Design review of a minibinder for an AraC-type arabinose-binding/dimerisation domain

The target is an AraC-type arabinose-binding/dimerisation domain-containing protein from Candidatus Roizmanbacteria, and the sequence may cover just one domain of it.

Target sequence: MKLLIKKSEIKRIQEHPGSTFHEYNLPFQNVSVGVSEISGRYPHSGFDVDQEVEQVWYIEQGKGRVWLLNSFYELSEGDMVLIPKGEKYWIEGTNLKLVVVSSPPWFPKQHTHISK

Starting binder sequence: MKPVEEMTVEEAVEALEASGEDIYDAIYDKMKSEGGYEALPEAQDAESVDEAIEILEEAFKAALEEDDEDYDEETQEEIDEALAYYAAFLVKSR

Predicted complex (target, then binder):
Amino acid sequence: MKLLIKKSEIKRIQEHPGSTFHEYNLPFQNVSVGVSEISGRYPHSGFDVDQEVEQVWYIEQGKGRVWLLNSFYELSEGDMVLIPKGEKYWIEGTNLKLVVVSSPPWFPKQHTHISK
Amino acid sequence: MKPVEEMTVEEAVEALEASGEDIYDAIYDKMKSEGGYEALPEAQDAESVDEAIEILEEAFKAALEEDDEDYDEETQEEIDEALAYYAAFLVKSR
Repeated sequence: MKLLIKKSEIKRIQEHPGSTFHEYNLPFQNVSVGVSEISGRYPHSGFDVDQEVEQVWYIEQGKGRVWLLNSFYELSEGDMVLIPKGEKYWIEGTNLKLVVVSSPPWFPKQHTHISK
Repeated sequence: MKPVEEMTVEEAVEALEASGEDIYDAIYDKMKSEGGYEALPEAQDAESVDEAIEILEEAFKAALEEDDEDYDEETQEEIDEALAYYAAFLVKSR
């Protein structure tokens, strides 16, 4: 059973300019964990929605704001925000580094993008 | 227009952004879908920009068929051009 994953072993996904996701593929049963690095806006335009997965975003580094539930929430280091499933969101900031915990484990089929 | 294999990361990003918000958003939508999302790391790890283009074009086409979606010829040509810029960005930024 794999208990440790080194940074050199992680899967890096460049989603678009200014947004990189680092996928930590440990055999978690009930959650998945990754690290998102964002400079600018994510998604680039419009909104993303996770229909079956809820997330928490822990702000490890940087500053920004998230649009969620028709409101803006300012984000700084040490903050944590809940992203409820089924809710539209977008985030923007400078040198943002987020620890993303998802439950159940994140999978693409439940994720949707809504154009503006 | 410079061949995509000769573009820097910065040139590819600028070209991708210059394609327009509508074209970029169409690509993003399909690349974040099930088939497209799986194709991104494959394209990023491709041995050449041409290989990455092929991977992204196949994923985009499959996503359109899955969604029963179709673009007119002019728009599809713009999308195909932007996919080449996106592929160059992925390969050159690794």

All structures and binding effects here are predictions from computer-modelled interfaces, not measurements.

The first mutant of the binder is Tyr24→Thr + Ser93→Trp. Tyr24, in helix 2, rests against the target's His44, while Ser93, in helix 5, only grazes its Arg12 and Gln14. As a result of the pair, predicted affinity decreases. The model finds no reliable binding arrangement, so new contacts cannot be read. Losing an aromatic ring or crowding the interface edge could each be responsible, and the starting design remains the current lead.

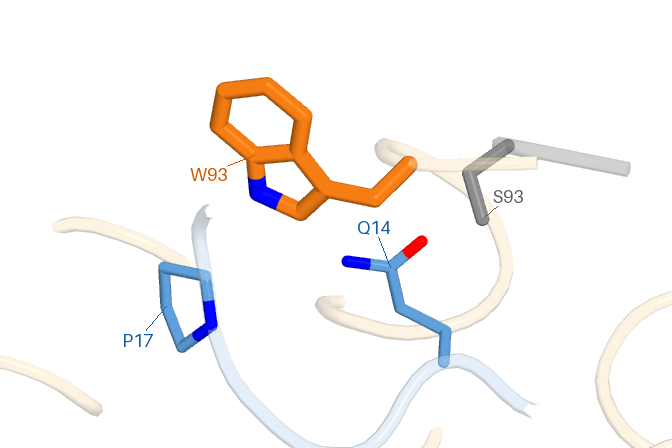
Ser93→Trp near the target's Gln14 and Pro17, with the old side chain in gray, the new one in orange and target residues in blue. The close-ups each come from a single predicted structure, whose polar contacts are dashed; the text follows the consensus of the predictions, so the two can differ.

Tyr37→Phe + Gln44→Lys changes helix 3. Tyr37 lies against the target's Ile13, Trp106 and Pro108, and Gln44 hydrogen-bonds to the backbone of its Gln14. Against the current lead, this mutant likely loses on binding. Its placement is uncertain, leaving open whether the missing hydroxyl or the added charge matters more.

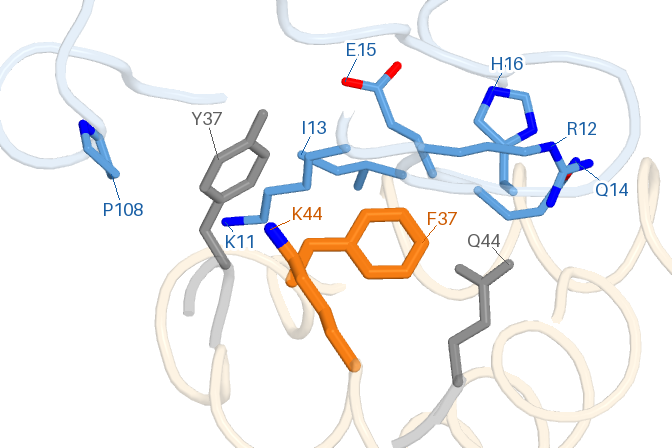
Tyr37→Phe + Gln44→Lys, overlaid on the earlier pose, with the target's Ile13, Gln14 and Pro108.

Pro41→Thr + Phe89→Lys replaces a helix 3 proline touching the target's Lys11 and a helix 5 ring covering its Gln14, His16 and Pro17. The bottom line is poorer predicted binding. No dependable pose emerges. A flexible, charged lysine is plausibly a poor substitute for a flat ring against histidine and proline, though Thr41 may contribute.

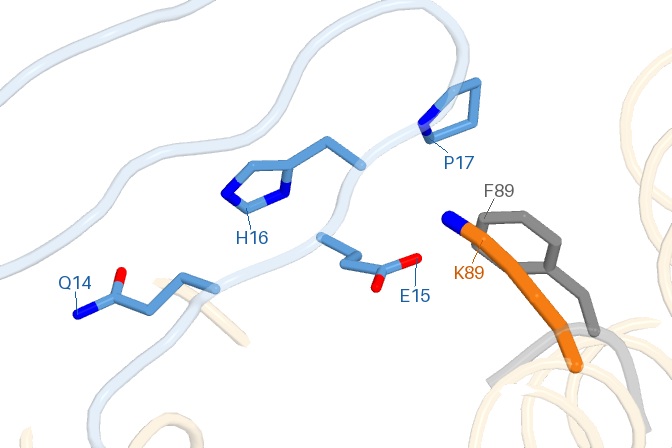
Phe89→Lys beside the target's Gln14, His16 and Pro17.

In Asp25→Gly + Gln44→Leu, both original side chains make hydrogen bonds: Asp25, in helix 2, to the target's Ser45, His113 and Ser115, and Gln44 to its Gln14 backbone. Should these replacements be adopted, the target is expected to be held more weakly. The binder has no clear docking position. Neither new residue offers side-chain hydrogen bonds, and glycine may also loosen the helix.

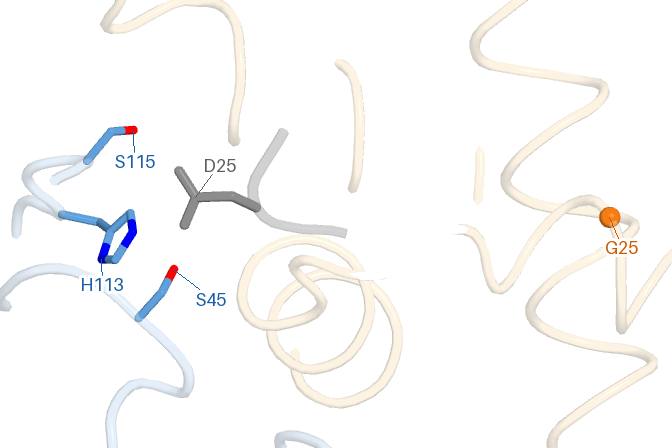
Asp25→Gly, superimposed on the earlier pose, with the target's Ser45, His113 and Ser115.

Tyr86→Ile + Phe89→Glu removes two rings from helix 5. Tyr86 hydrogen-bonds to the target's Glu15 backbone, next to where Phe89 meets its His16 and Pro17. This pair weakens modelled affinity. The pose is unresolved, but isoleucine cannot supply that bond, and glutamate would bring negative charge near the target's Glu15.

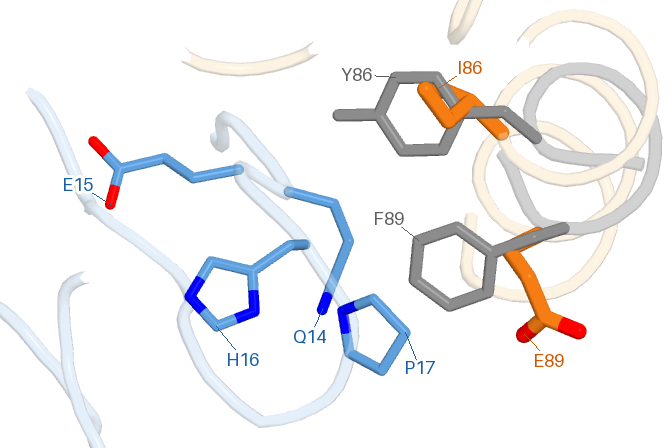
Tyr86→Ile + Phe89→Glu, placed on the earlier pose, alongside the target's Gln14 to Pro17.

Leu40→Ile + Glu42→Lys alters two helix 3 residues that have no consistent contact with the target. Checked in silico, it looks like a large upgrade, and it becomes the current lead. Ile40 now meets the target's Ile13, while Lys42 makes no lasting contact. The binder's Tyr28 gains packing with the target's Tyr42, and its Lys32 with the target's Trp106. Its Tyr37 leaves the target's Pro108 and hydrogen-bonds to Glu15. Better nonpolar fit may be seating the helix, but the charge reversal could also help.

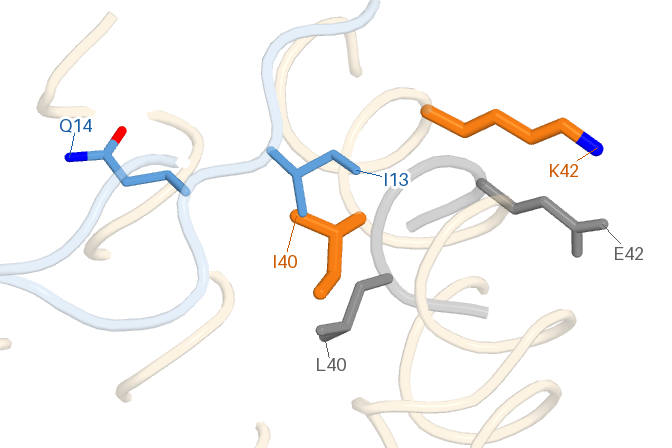
Leu40→Ile + Glu42→Lys with the target's Ile13 and Gln14.

Tyr86→Met + Phe89→Thr is built on this lead, where Tyr86 bonds to the target's backbone at Gln14 and Glu15, and Phe89 covers its Gln14, His16 and Pro17. With these replacements, computed affinity drops sharply. The model cannot place the binder with confidence. Even without added charge, giving up both rings and the hydroxyl appears costly.

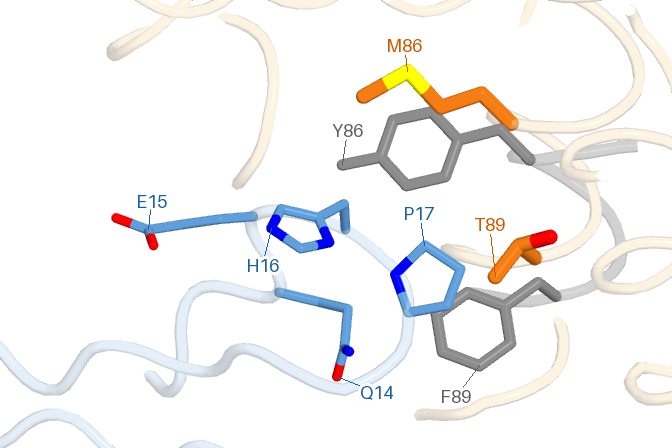
Tyr86→Met + Phe89→Thr facing the target's Gln14 to Pro17.

Ser33→Thr + Gln44→Lys involves a loop serine that brushes the target's Pro108 and a glutamine now bonded to its Arg12 and Gln14 backbone. Against the current lead, this mutant likely wins on binding, and both replacements carry forward. Thr33 remains marginal, Lys44 hydrogen-bonds to the target's Gln14, and the binder's Tyr24 loses a bond to the target's His16. These contacts do not explain the gain. Lys44 is evidently acceptable here, which casts suspicion on Tyr37→Phe in the earlier pairing, although the background differs.

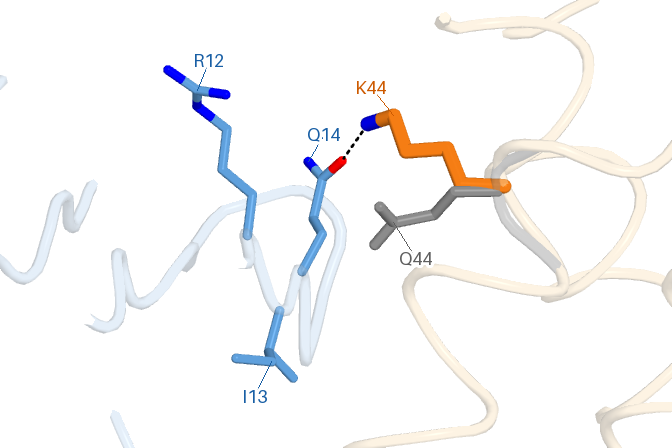
Gln44→Lys next to the target's Arg12, Ile13 and Gln14.

Tyr28→Trp + Tyr86→Phe changes two tyrosines. Tyr28, in helix 2, nestles among the target's Tyr42, Pro43, Asp48 and His113 and hydrogen-bonds to Tyr42 and Asp48, while Tyr86 bonds to its Gln14 backbone. The predicted result is poorer binding. Trp28 keeps most of the packing, and both new rings touch the target's His16, but the tyrosines' hydrogen bonds disappear. The binder's Lys32 also trades its salt bridge to the target's Glu15 for one to Asp48. Aromatic bulk apparently does not make up for the hydroxyls.

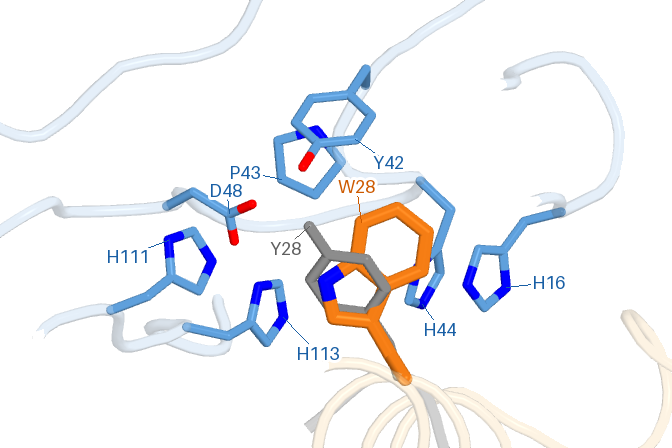
Tyr28→Trp among the target's His16, Tyr42, Pro43, Asp48 and His113.

Tyr86→Arg + Leu90→Phe replaces that same backbone-bonding tyrosine and a helix 5 leucine that skims the target's Gln14. If adopted, it is predicted to hold the target much more weakly. Arg86 bonds to the target's His16 and Glu15 backbone, and Phe90 leans on Glu15. However, the binder's Tyr28 loses the target's Pro43, and its Lys32 loses the bridge to Glu15. New local contacts may come at the expense of fit elsewhere.

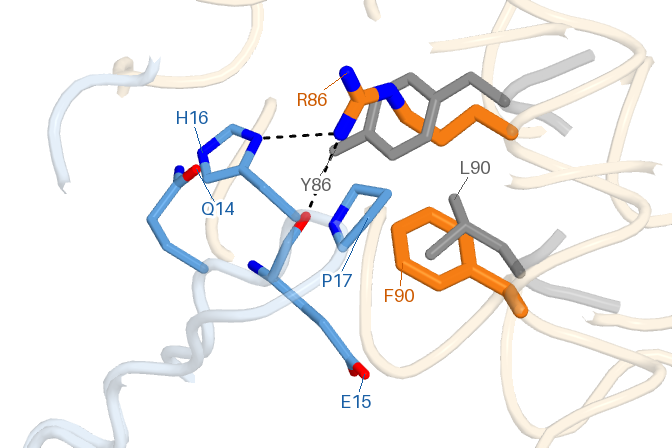
Tyr86→Arg + Leu90→Phe with the target's Gln14, Glu15 and His16.

Val13→Ser + Phe89→Leu changes two residues that touch the target's Pro17, from helices 1 and 5 respectively. Phe89 also meets its Gln14. The pair greatly weakens predicted affinity. No trustworthy pose is found. Both side chains shrink and one turns polar, which probably erodes the nonpolar cover over the proline.

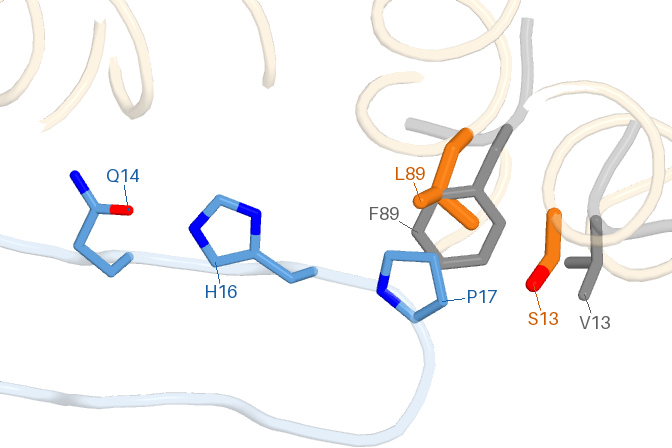
Val13→Ser + Phe89→Leu around the target's Gln14, His16 and Pro17.

In Glu38→Arg + Ser93→Tyr, the helix 3 glutamate forms a salt bridge with the target's Lys11, and the serine lightly touches its Gln14. In silico, this looks like a major downgrade. The binding geometry is uncertain. Arginine would turn attraction into repulsion, and a large ring at binder position 93 has now appeared in two losing mutants, so either could be at fault.

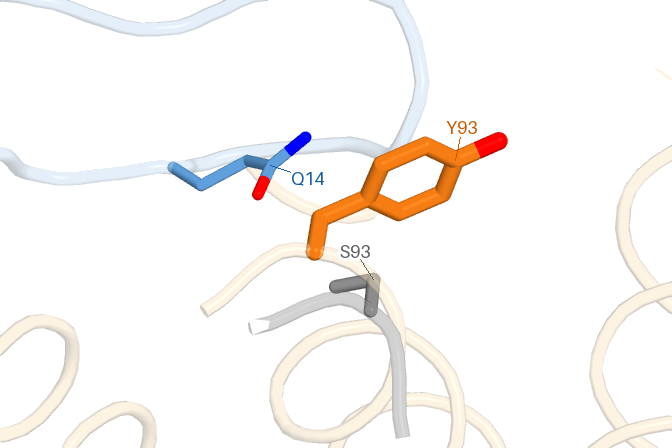
Ser93→Tyr, mapped onto the earlier pose, near the target's Gln14.

Glu17→Arg + Pro41→Ile replaces a helix 1 residue at the fringe of the target's His16 and the proline against its Lys11. As a result, modelled affinity falls steeply. Arg17 finds no stable partner, while Ile41 touches both Lys11 and Ile13 on the target. The binder's Lys32 and Tyr37 lose their polar links to the target's Glu15. Those links also vanish in no isolated test, so the cause is unclear, though removing the proline might alter how helix 3 sits.

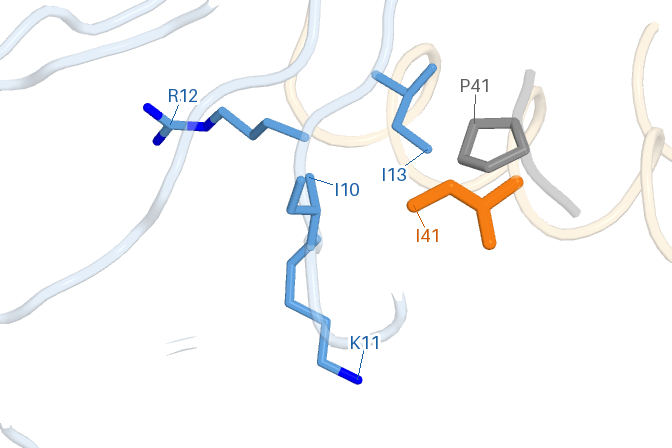
Pro41→Ile beside the target's Lys11, Arg12 and Ile13.

Val13→Ile + Tyr28→Ile enlarges the residue on the target's Pro17 and replaces the tyrosine bonded to its Tyr42 and Asp48. Compared with the current lead, it likely loses on binding. The binder's Ile13 still touches the target's Pro17, but Ile28 reaches only His16, and the pose shifts. A short aliphatic side chain probably cannot fill the tyrosine's site or replace its bonds.

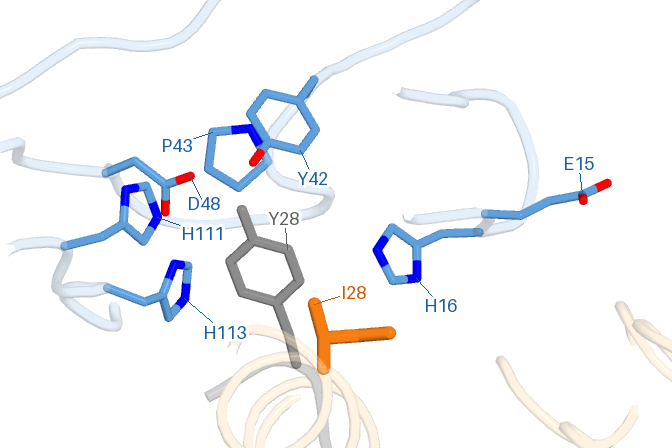
Tyr28→Ile with the target's His16, Tyr42, Pro43, Asp48 and His113.

Tyr28→Leu + Tyr86→Phe again changes the tyrosines that bond to the target's Tyr42 and Asp48 and to its Gln14 backbone. The bottom line is far poorer predicted binding. Both new residues touch only the target's His16, and the binder moves. This mutant differs from Tyr28→Trp + Tyr86→Phe only at position 28 and fares worse, suggesting that a large ring there preserves useful packing that leucine cannot.

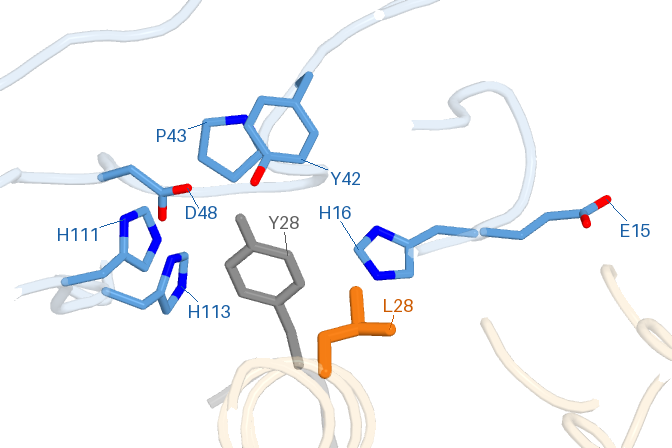
Tyr28→Leu amid the target's His16, Tyr42, Pro43, Asp48 and His113.

Glu34→Asp + Glu47→Lys changes a helix 3 residue lying against the target's Pro108 and a loop residue with no regular target contact. With this pair adopted, the target is expected to be held much more tightly, and the mutant becomes the current lead. Asp34 stays on the target's Pro108 and adds a salt bridge to its Arg12, while Lys47 has no steady partner. The binder's Met31 backbone bonds to the target's Gln14, and its Lys32 switches from the target's Glu15 to Asp48. Both changes also occur in losing mutants, as does an Arg12 bridge from Glu34, so none alone explains the gain. The shorter acid may make that bridge while Tyr28 stays seated, or Lys47 may help through overall charge.

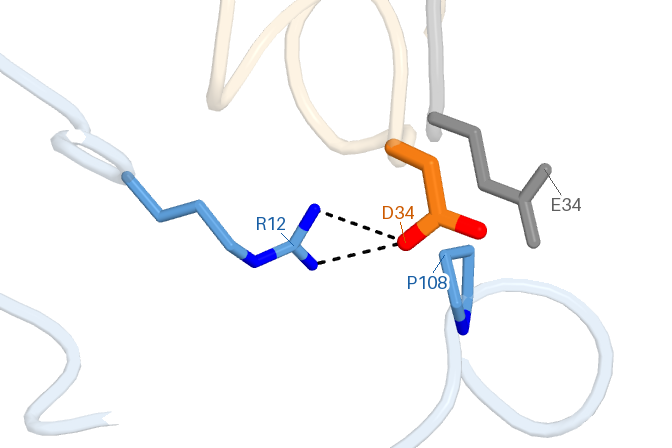
Glu34→Asp with the target's Arg12 and Pro108.

Gly36→Lys + Tyr37→His alters neighbours in helix 3. Gly36 scarcely contacts the target's Ile13 and Gln14. Tyr37 now packs against its Arg12, Ile13, Gln14, Phe21 and Trp106, with a backbone-to-backbone hydrogen bond to Ile13. The pair severely weakens computed affinity and is not kept. Lys36 has no persistent contact, and His37 retains only the target's Arg12 and Gln14. The binder's Tyr28 and Lys32 lose contacts too. The smaller, more polar ring probably underfills this hydrophobic patch, though the lysine may share the blame.

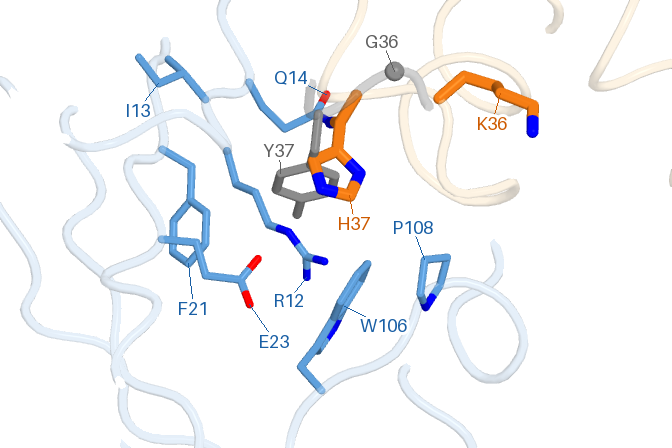
Gly36→Lys + Tyr37→His near the target's Arg12, Ile13, Gln14, Phe21 and Trp106.

The best design overall carries Ser33→Thr + Glu34→Asp + Leu40→Ile + Glu42→Lys + Gln44→Lys + Glu47→Lys. It is predicted to bind far better than the starting design, with a confidently modelled interface.

Final binder sequence: MKPVEEMTVEEAVEALEASGEDIYDAIYDKMKTDGGYEAIPKAKDAKSVDEAIEILEEAFKAALEEDDEDYDEETQEEIDEALAYYAAFLVKSR

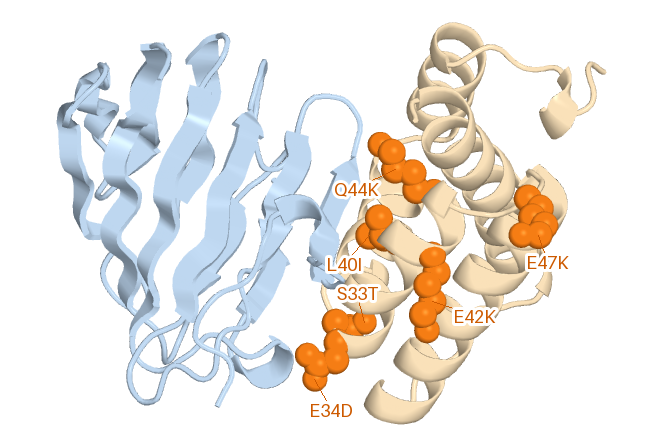
The final complex, with the target in pale blue, the binder in pale orange and side chains that differ from the start as orange spheres.

The predictions favor a binder that keeps its aromatic anchors, although every replacement was paired and individual contributions are inferred. Binder position 28 suits tyrosine, which packs among the target's His16, Pro43 and His113 while hydrogen-bonding to Tyr42 and Asp48. Position 37 suits tyrosine against the target's Ile13, Phe21 and Trp106. Along the target's Glu15 to Pro17, the favored set is Tyr86 for a backbone hydrogen bond, Phe89 for flat packing and a nonpolar residue such as Val13.

Around these anchors, the models favor complementary polar groups: binder Asp25 toward the target's His113 and Ser115, Asp34 and Glu38 toward its Arg12, Lys32 toward its Asp48, and Lys44, which ends up salt-bridged to its Glu15. Ile40 and Pro41 supply compact packing on the target's Gln14 and Ile13. Lysines at binder positions 42 and 47 accompany the largest predicted gains without steady target contact, but added positive charge elsewhere often appears in losing mutants. The predictions argue against shrinking the aromatic anchors, removing their hydroxyls, reversing the charge of Glu38 or adding large rings at binder positions 90 and 93.